Design review of an antibody Fv against a bacterial MoaD/ThiS family protein

The target is a bacterial MoaD/ThiS family protein, with the sequence: MTIRVLNYIYDDKRELTIEADAPLRVRDILNRASIPLDLFGMAIAGGKVLLLDDLVPPGSEVRLIPPVGGG

The starting Fv, numbered sequentially along each chain, is: VH: DVKLQESGGGLVQPGGSLKLSCAASGFTSDYYYDSWVRQTPEKRLEWVAYIDQGNGRPYYPDTVKGRFTISRDNAKNTLYLQMNSLKEDTAMYYCARLYFRYVLPFGMDVWGAGTTVTVSS VL: DIQMTQSPSSLSASLGGKVTITCKASQDVVNILAWYQHKPGKGPRLLIHYASTLQPGIPSRFSGSGSGRDYSFSISNLEPEDIATYYCLQVFRRSTFGGGTKLEIK

The predicted pose of the binder on its target:
């Protein structure tokens, strides 16, 4: 099972696929994507906002968004 | 229900300073950003500051960075905007909150009624 | 900064009619876009967030749609209370409002 990660934190809009047999915390996804935690604002998956310790199930698509005021 | 009330607006000379306050009443356990937004005489809305309620991190657009400071006194449940070196800053200033969890954080859903700042000689 | 081009700047319509307002972003805002109603003497009122999700208590005659850079907002069955100025807001990178649309009902 995989998690499809859409990275909107950087301008290049890169996509990453992570192999996962169990739900991952958003912080674990950021670490695997080599994204510093201080560049993270929120994640969006399944029409919901997810923060660092929220779980992303296998088979999900997750969008990583920079902080609201950041840029 | 949370309610917001701005105060501290007034007439100020160019180059002067003014500090706005926004008192919040009501209780919430939700995570939020506090913000200041202004409406110019041309009726344009402009974001001027955010502050993260959790970690206190502020954010500013380039137009006010270095001149404006957003801050919060959690004990008084009051948001502040310190405005220095005033110039093209005449506007109605609103405080507003952006809540997370049950409302996506893609819009400020609680607003005050506004306070007017006029910069003129 | 992301520029938001809102059209039209003003419009006039009849009671019971329908109006549509658009916002175009200079880059993809990932549906992180809101619509506001603003009346004099009051703070703006959030109508729609995440491009198409109605806020609780907002009548279903208000609607939003769009994705990427192109977003639309409509009011059907226009009522006298709808006289206001309407704004879009992107909150994806910093925050940028559209220029506003003044709605009059004749």
């Amino acid at each position: 099972m995989t998690i499809r990660v859409l990275n909107y934190i950087y301008d290049d809009k890169r996509e990453l696929t992570i192999e996962a047999d169990a739900p991952l915390r958003v912080r674990d996804i950021l670490n695997r994507a080599s994204i510093p935690l201080d560049l993270f604002g929120m994640a969006i998956a399944g029409g919901k906002v997810l923060l660092l310790d929220d779980l992303v199930p296998p088979g999900s698509e997750v969008r990583l968004i920079p902080p609201v005021g950041g840029g | 229900d949370v309610k917001l009330q701005e105060s501290g607006g007034g007439l100020v000379q160019p180059g002067g300073s003014l500090k706005l306050s926004c008192a919040a009443s009501g209780f919430t356990s939700d995570y939020y950003y506090d913000s200041w937004v202004r409406q110019t005489p041309e009726k344009r809305l402009e974001w001027v500051a955010y502050i993260d309620q959790g970690n206190g991190r502020p954010y500013y657009p380039d137009t006010v960075k270095g001149r404006f400071t957003i801050s919060r006194d959690n004990a008084k449940n009051t948001l502040y905007l310190q405005m220095n070196s005033l110039k093209e800053d005449t506007a109605m200033y609103y405080c507003a909150r952006l809540y997370f969890r049950y409302v996506l954080p893609f819009g400020m859903d609680v607003w005050g009624a506004g306070t007017t700042v006029t910069v003129s000689s | 900064d992301i520029q938001m081009t809102q059209s039209p700047s003003s419009l006039s319509a009849s009671l019971g009619g329908k109006v549509t307002i658009t916002c175009k972003a200079s880059q993809d805002v990932v549906n992180i876009l809101a619509w506001y109603q603003h009346k004099p003497g009051k703070g703006p009122r959030l109508l729609i967030h995440y491009a198409s999700t109605l806020q609780p208590g907002i009548p279903s005659r208000f609607s939003g749609s769009g994705s990427g850079r192109d977003y639309s907002f409509s009011i059907s069955n226009l009522e006298p209370e709808d006289i206001a100025t309407y704004y879009c807001l992107q909150v994806f990178r910093r925050s940028t409002f559209g220029g506003g649309t003044k709605l009059e009902i004749k």

All structures and effects on binding here are a model's predictions, not measurements.

Trial 1 is VH Y59→W + VL Y50→F. VH Y59 lies against target P67, G69 and G70, and VL Y50 against target I44. Predicted affinity falls relative to the starting design. The variant cannot be placed reliably on the target, so the larger ring and the missing hydroxyl both remain suspects.

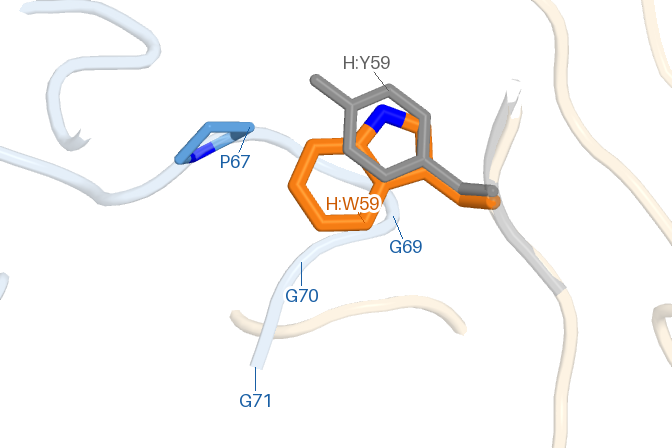
VH Y59→W overlaid on the earlier pose near target P67 and G69 to G71, with the old side chain gray, the new one orange and target residues blue. Throughout, dashed lines are the polar contacts of just the one model drawn; only those that persist from model to model count as bonds in the text.

Trial 2 is VH Y102→R + VL V30→I. VH Y102, in CDR-H3, has no stable contact, while VL V30, in CDR-L1, touches target Y8 and R63. In a word, the prediction is better, and this becomes the best design so far. VL I30 keeps Y8, VH R102 finds no lasting partner, and CDR-L3 loses contacts with target P66 and V68. The contacts do not explain the gain.

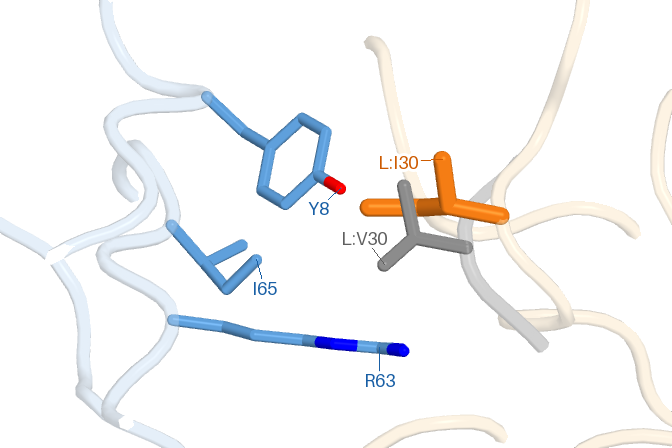
VL V30→I near target Y8, R63 and I65.

Trial 3 is VL Y50→D + V91→F + R93→Y. VL Y50 touches target I44 and hydrogen-bonds to R63, and VL V91 rests on target V68. VL R93 bonds to the target's Y8 backbone and forms a salt bridge with D11. For predicted binding, the combination is harmful. VL D50 loses contact, F91 only grazes target V68, and Y93 lies on target P66 and G70. The lost polar bonds may outweigh this new packing.

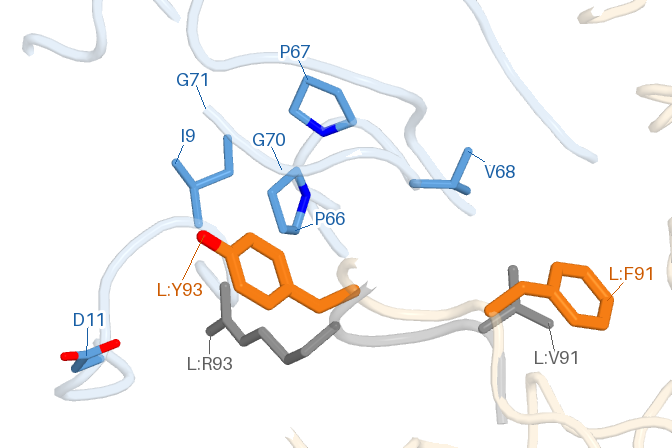
VL R93→Y + V91→F near target D11, P66, V68 and G70.

Trial 4 is VH N55→G + VL R93→S + VL S95→T. Of these, only VL R93 has stable contacts, with target Y8 and D11. The variant is expected to bind far less readily. No reliable pose emerges. Serine lacks arginine's reach and charge, so the lost salt bridge is a plausible cause, though not an isolated one.

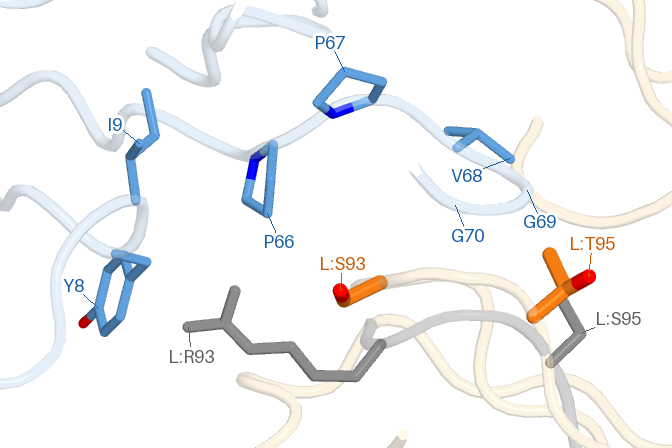
VL R93→S + S95→T near target Y8, I9 and P66 to G70.

Trial 5 is VH R101→Y, at a CDR-H3 arginine paired with target D54. The model suggests that this variant binds less strongly than the best design so far. VH Y101 makes no stable contact, and VH F100 and F106 leave target M42. Despite some gains elsewhere, removing the positive charge facing D54 probably costs binding.

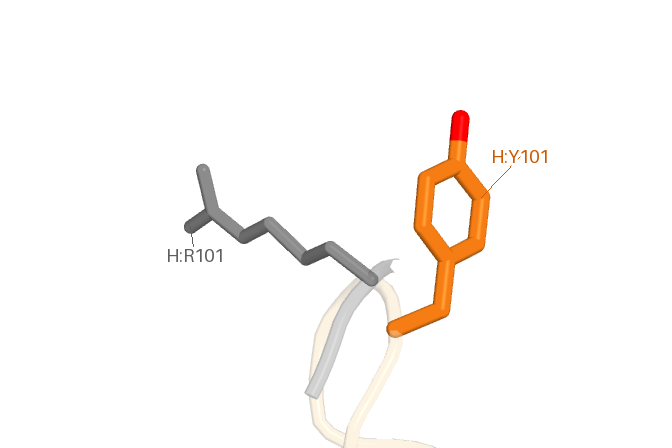
VH R101→Y overlaid on the new pose, with no target residue close enough to draw.

Trial 6 is VH Y33→W + Y50→M. Both tyrosines touch target V68, and VH Y50 also covers G69. Predicted affinity falls. VH W33 holds V68 and adds target P67, while VH M50 keeps only V68. Glycine leaves its backbone exposed, and a flat ring may cover it better than flexible methionine.

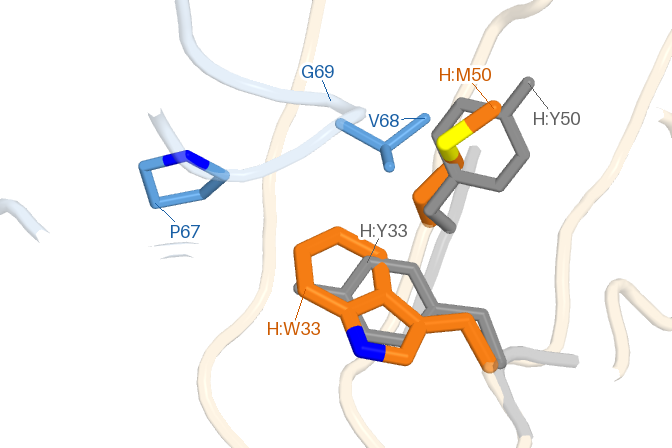
VH Y33→W + Y50→M near target P67, V68 and G69.

Trial 7 is VL I30→T + I32→L + Y50→D. The old residues touch target Y8, I65 and I44 respectively, and VL Y50 also bonds to target R63. The predicted result is much worse. The model finds no dependable pose. Putting threonine and aspartate against this largely hydrophobic patch may be responsible.

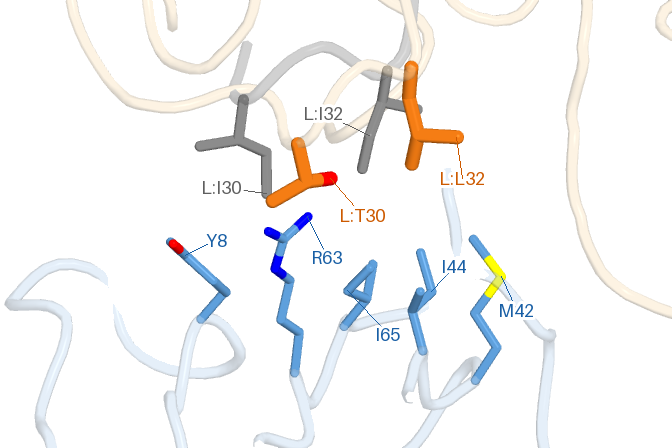
VL I30→T + I32→L near target Y8, I44, R63 and I65.

Trial 8 is VL I32→L + F92→L, at residues touching target I65 and Y8 respectively. For predicted binding, the pair is beneficial, giving a new best design so far. Both leucines meet target I65, and VH R102 gains a backbone hydrogen bond with target V49. Leucines may fit around I65 more comfortably, though neither earns separate credit. VL L32 now looks an unlikely sole cause of trial 7's loss.

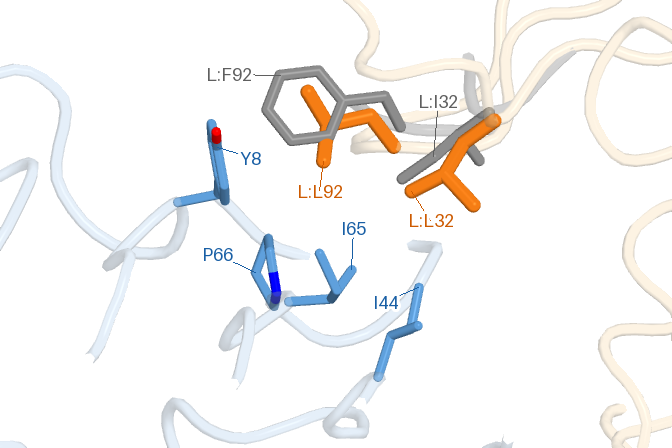
VL F92→L + I32→L near target Y8, I44, I65 and P66.

Trial 9 is VH Y33→F + VL S95→G. VH Y33 rests on target V68, which VL S95 just brushes. The variant is expected to bind far less readily. VH F33 still touches V68, while VL G95 has no stable contact. These small differences do not explain the drop, although the missing tyrosine hydroxyl or a looser CDR-L3 could contribute.

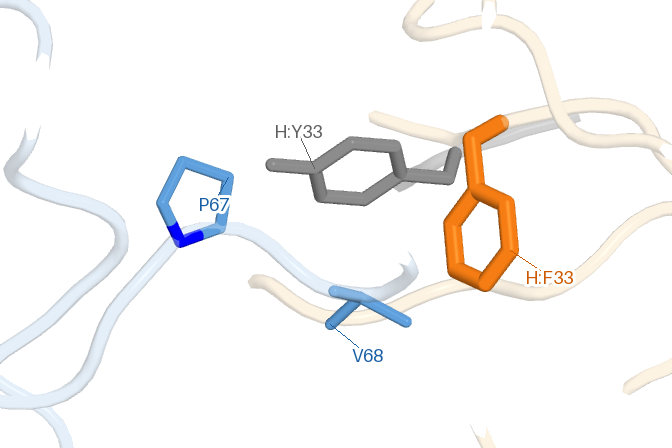
VH Y33→F near target P67 and V68.

Trial 10 is VH Y50→M + L104→I. VH Y50 covers target V68 and G69, and VH L104 touches target G47. This variant seems, in the model, to bind much less strongly than the best design so far. VH I104 moves to target M42 and V49, while VH M50 loses V68 and hardly reaches G69. As in trial 6, methionine may be a poor substitute for the ring.

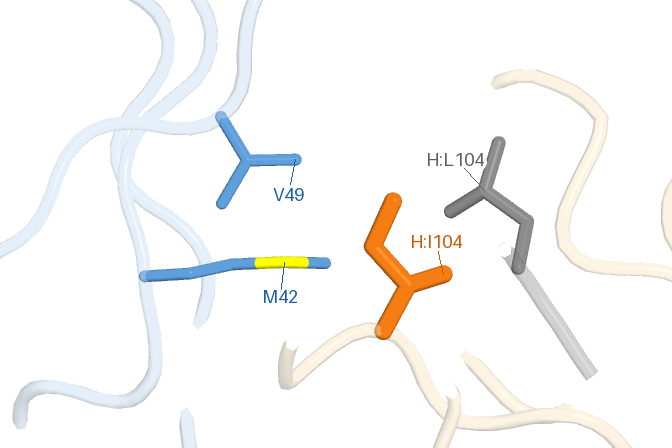
VH L104→I in trial 10, overlaid on the new pose near target M42 and V49.

Trial 11 is VH L104→I alone, again replacing the leucine on target G47. Predicted affinity stays about level, and the replacement is not kept. VH I104 again meets target M42 and V49, with gains and losses elsewhere apparently cancelling. This points to VH Y50→M as the main liability in trial 10.

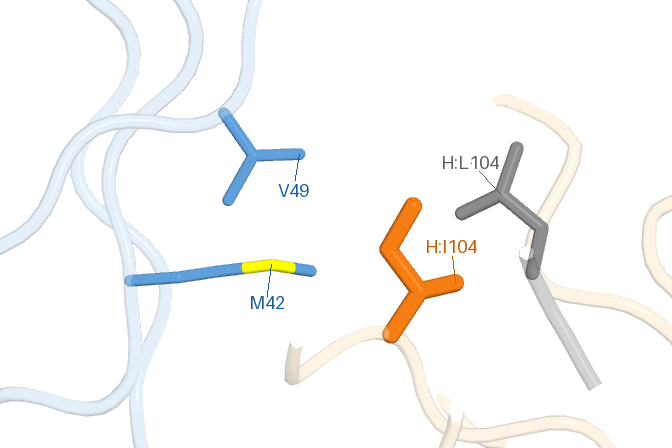
VH L104→I in trial 11, overlaid on the new pose near target M42 and V49.

Trial 12 is VH R102→Y + VH L104→V + VL I30→D. VH R102 now pairs with target D54 as well as bonding to the V49 backbone. VH L104 touches target G47, and VL I30 touches target Y8 and R63. I would sum up the prediction as far worse. VH Y102 loses contact, and VH V104 meets target M42 and V49. VL D30 gains a salt bridge with target R63 and touches I44, but leaves Y8. That bridge probably cannot repay the loss of the arginine's bonds and the packing on Y8.

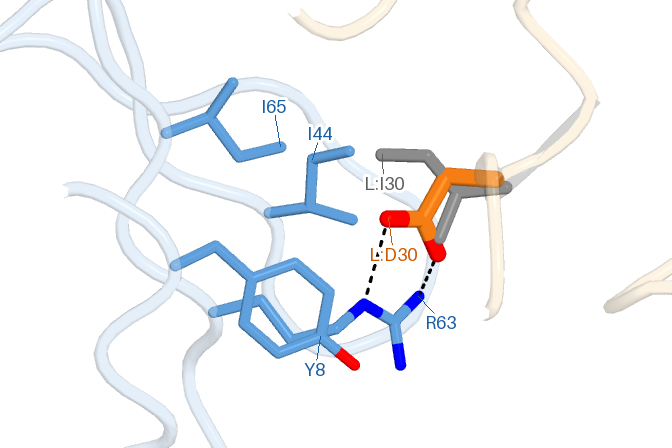
VL I30→D overlaid on the new pose near target Y8, I44, R63 and I65.

Trial 13 is VL D28→P + L32→N + S95→L. VL D28 has no stable contact, L32 sits on target I65, and S95 grazes target V68. For predicted binding, the set is very harmful. The pose becomes uncertain. Polar asparagine is likely a poor partner for I65, but the proline or the bulkier leucine could also disturb the loops.

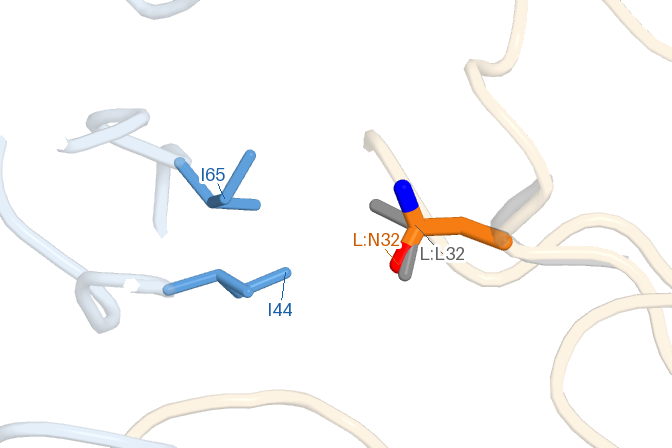
VL L32→N overlaid on the earlier pose near target I44 and I65.

Trial 14 is VH R102→E + VL I30→V + VL L32→I. VH R102 engages target V49 and D54, while the VL pair covers target Y8, R63 and I65. The variant is expected to bind less readily. The pose shifts: VL V30 moves to target I44, G47 and V49, VL I32 to V49, and VH E102 only skims target L51. Both VL residues sat on their usual patch in the starting design, so repulsion between the glutamate and target D54 is a reasonable suspect.

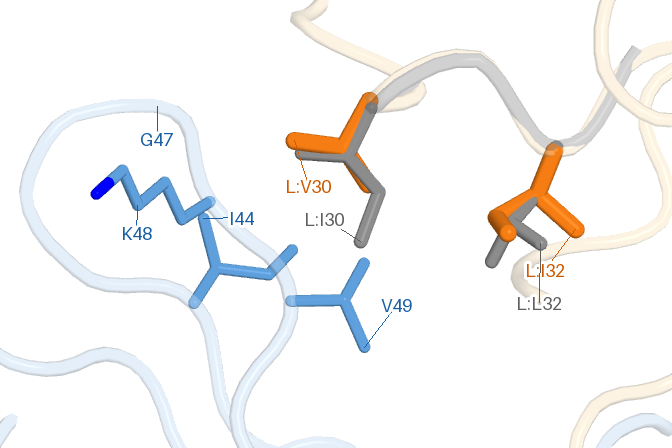
VL I30→V + L32→I overlaid on the new pose near target I44, G47, K48 and V49.

Trial 15 is VH Y33→I, at the CDR-H1 tyrosine on target V68. Modelled binding appears much weaker than for the best design so far. VH I33 makes no stable contact, VH Y50 leaves target G69, and VH R102 loses its bond to target V49. Isoleucine probably lacks the reach. Since tryptophan and phenylalanine kept V68 yet appeared in poorer variants, tyrosine's shape and hydroxyl may both matter.

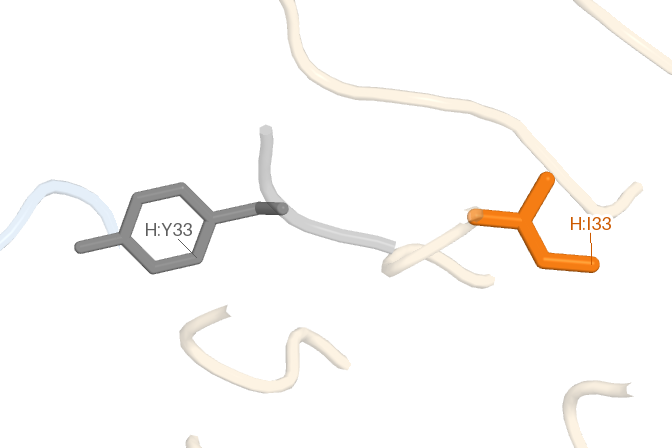
VH Y33→I overlaid on the new pose, with no target residue close enough to draw.

Trial 16 is VH F100→I, at a CDR-H3 residue resting on target M42. Predicted affinity rises, making this the best design so far. VH I100 touches the same methionine. The contacts offer no explanation, though a smaller branched side chain may fit more easily.

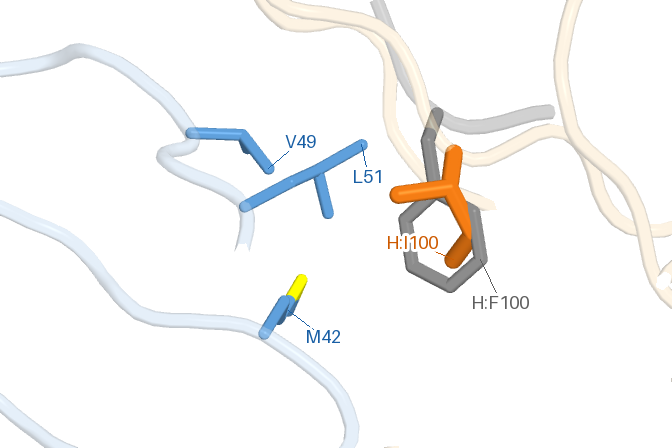
VH F100→I near target M42, V49 and L51.

Trial 17 is VH V103→E + VH L104→P + VL R94→G. VH V103 has no stable contact, and VH L104 brushes target G47 and V49. VL R94 touches target G70 and shares a backbone hydrogen bond with V68. In a word, the prediction is better, and all three are kept. VH E103 forms a salt bridge with target K48, VH P104 grazes G47, and VL G94 bonds backbone to backbone with target G70. VH Y33, VH R102 and VL R93 gain hydrogen bonds to the target's backbone. The new charge pair and better-seated loops are plausible causes, but cannot be separated.

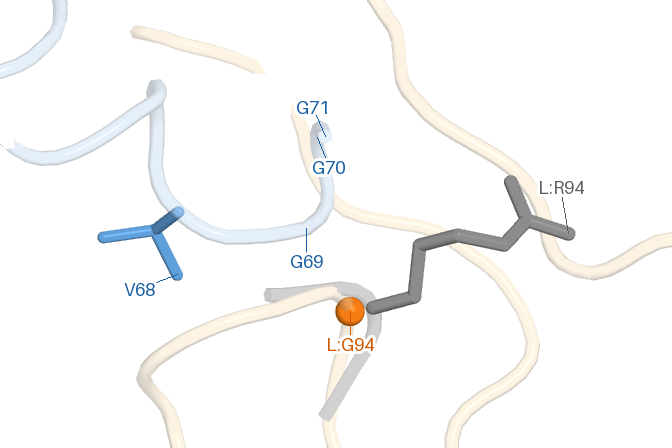
VL R94→G near target V68 to G71.

The trial 17 design is the best overall, predicted to bind far better than the start and with a confidently modelled interface. It carries VH F100→I + Y102→R + V103→E + L104→P and VL V30→I + I32→L + F92→L + R94→G.

Its sequence is: VH: DVKLQESGGGLVQPGGSLKLSCAASGFTSDYYYDSWVRQTPEKRLEWVAYIDQGNGRPYYPDTVKGRFTISRDNAKNTLYLQMNSLKEDTAMYYCARLYIRREPPFGMDVWGAGTTVTVSS VL: DIQMTQSPSSLSASLGGKVTITCKASQDVINLLAWYQHKPGKGPRLLIHYASTLQPGIPSRFSGSGSGRDYSFSISNLEPEDIATYYCLQVLRGSTFGGGTKLEIK

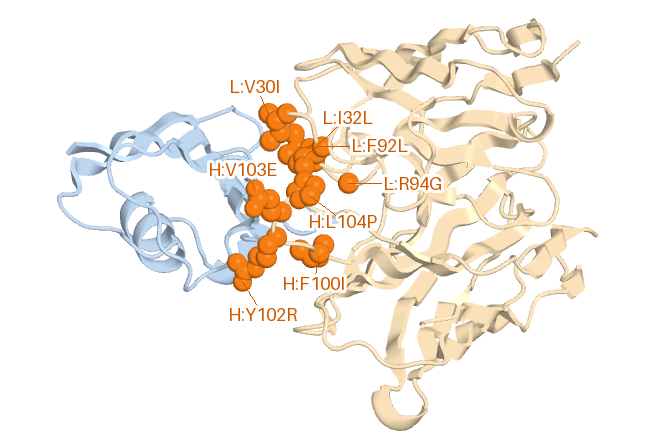
The final complex, with the target pale blue, the binder pale orange and side chains that differ from the start as orange spheres.

The predictions favor a binder that cradles the target's C-terminal tail, P67 to G71, with aromatic side chains: tyrosines at VH 33, 50 and 59, backed by VH W47. VL 94 holds the tail through its backbone, and glycine suffices there. The target's hydrophobic face suits aliphatic residues, with VH I100 on M42 and VL I30, L32 and L92 across Y8, I44 and I65. VH P105 and F106 add packing, though neither was varied.

Around these patches, the predictions favor complementary charges: VL R93 for target D11 and the neighbouring backbone, VH R102 for target D54, and VH E103 for target K48. VH R101 is also worth keeping, while VH 104 appears more tolerant. The changes to avoid are replacing the tyrosines around the tail, removing those arginines, and putting polar residues at VL 30 or 32 or aspartate at VL 50. Much of this rests on combined replacements, with the most direct support for VH Y33, I100 and R101.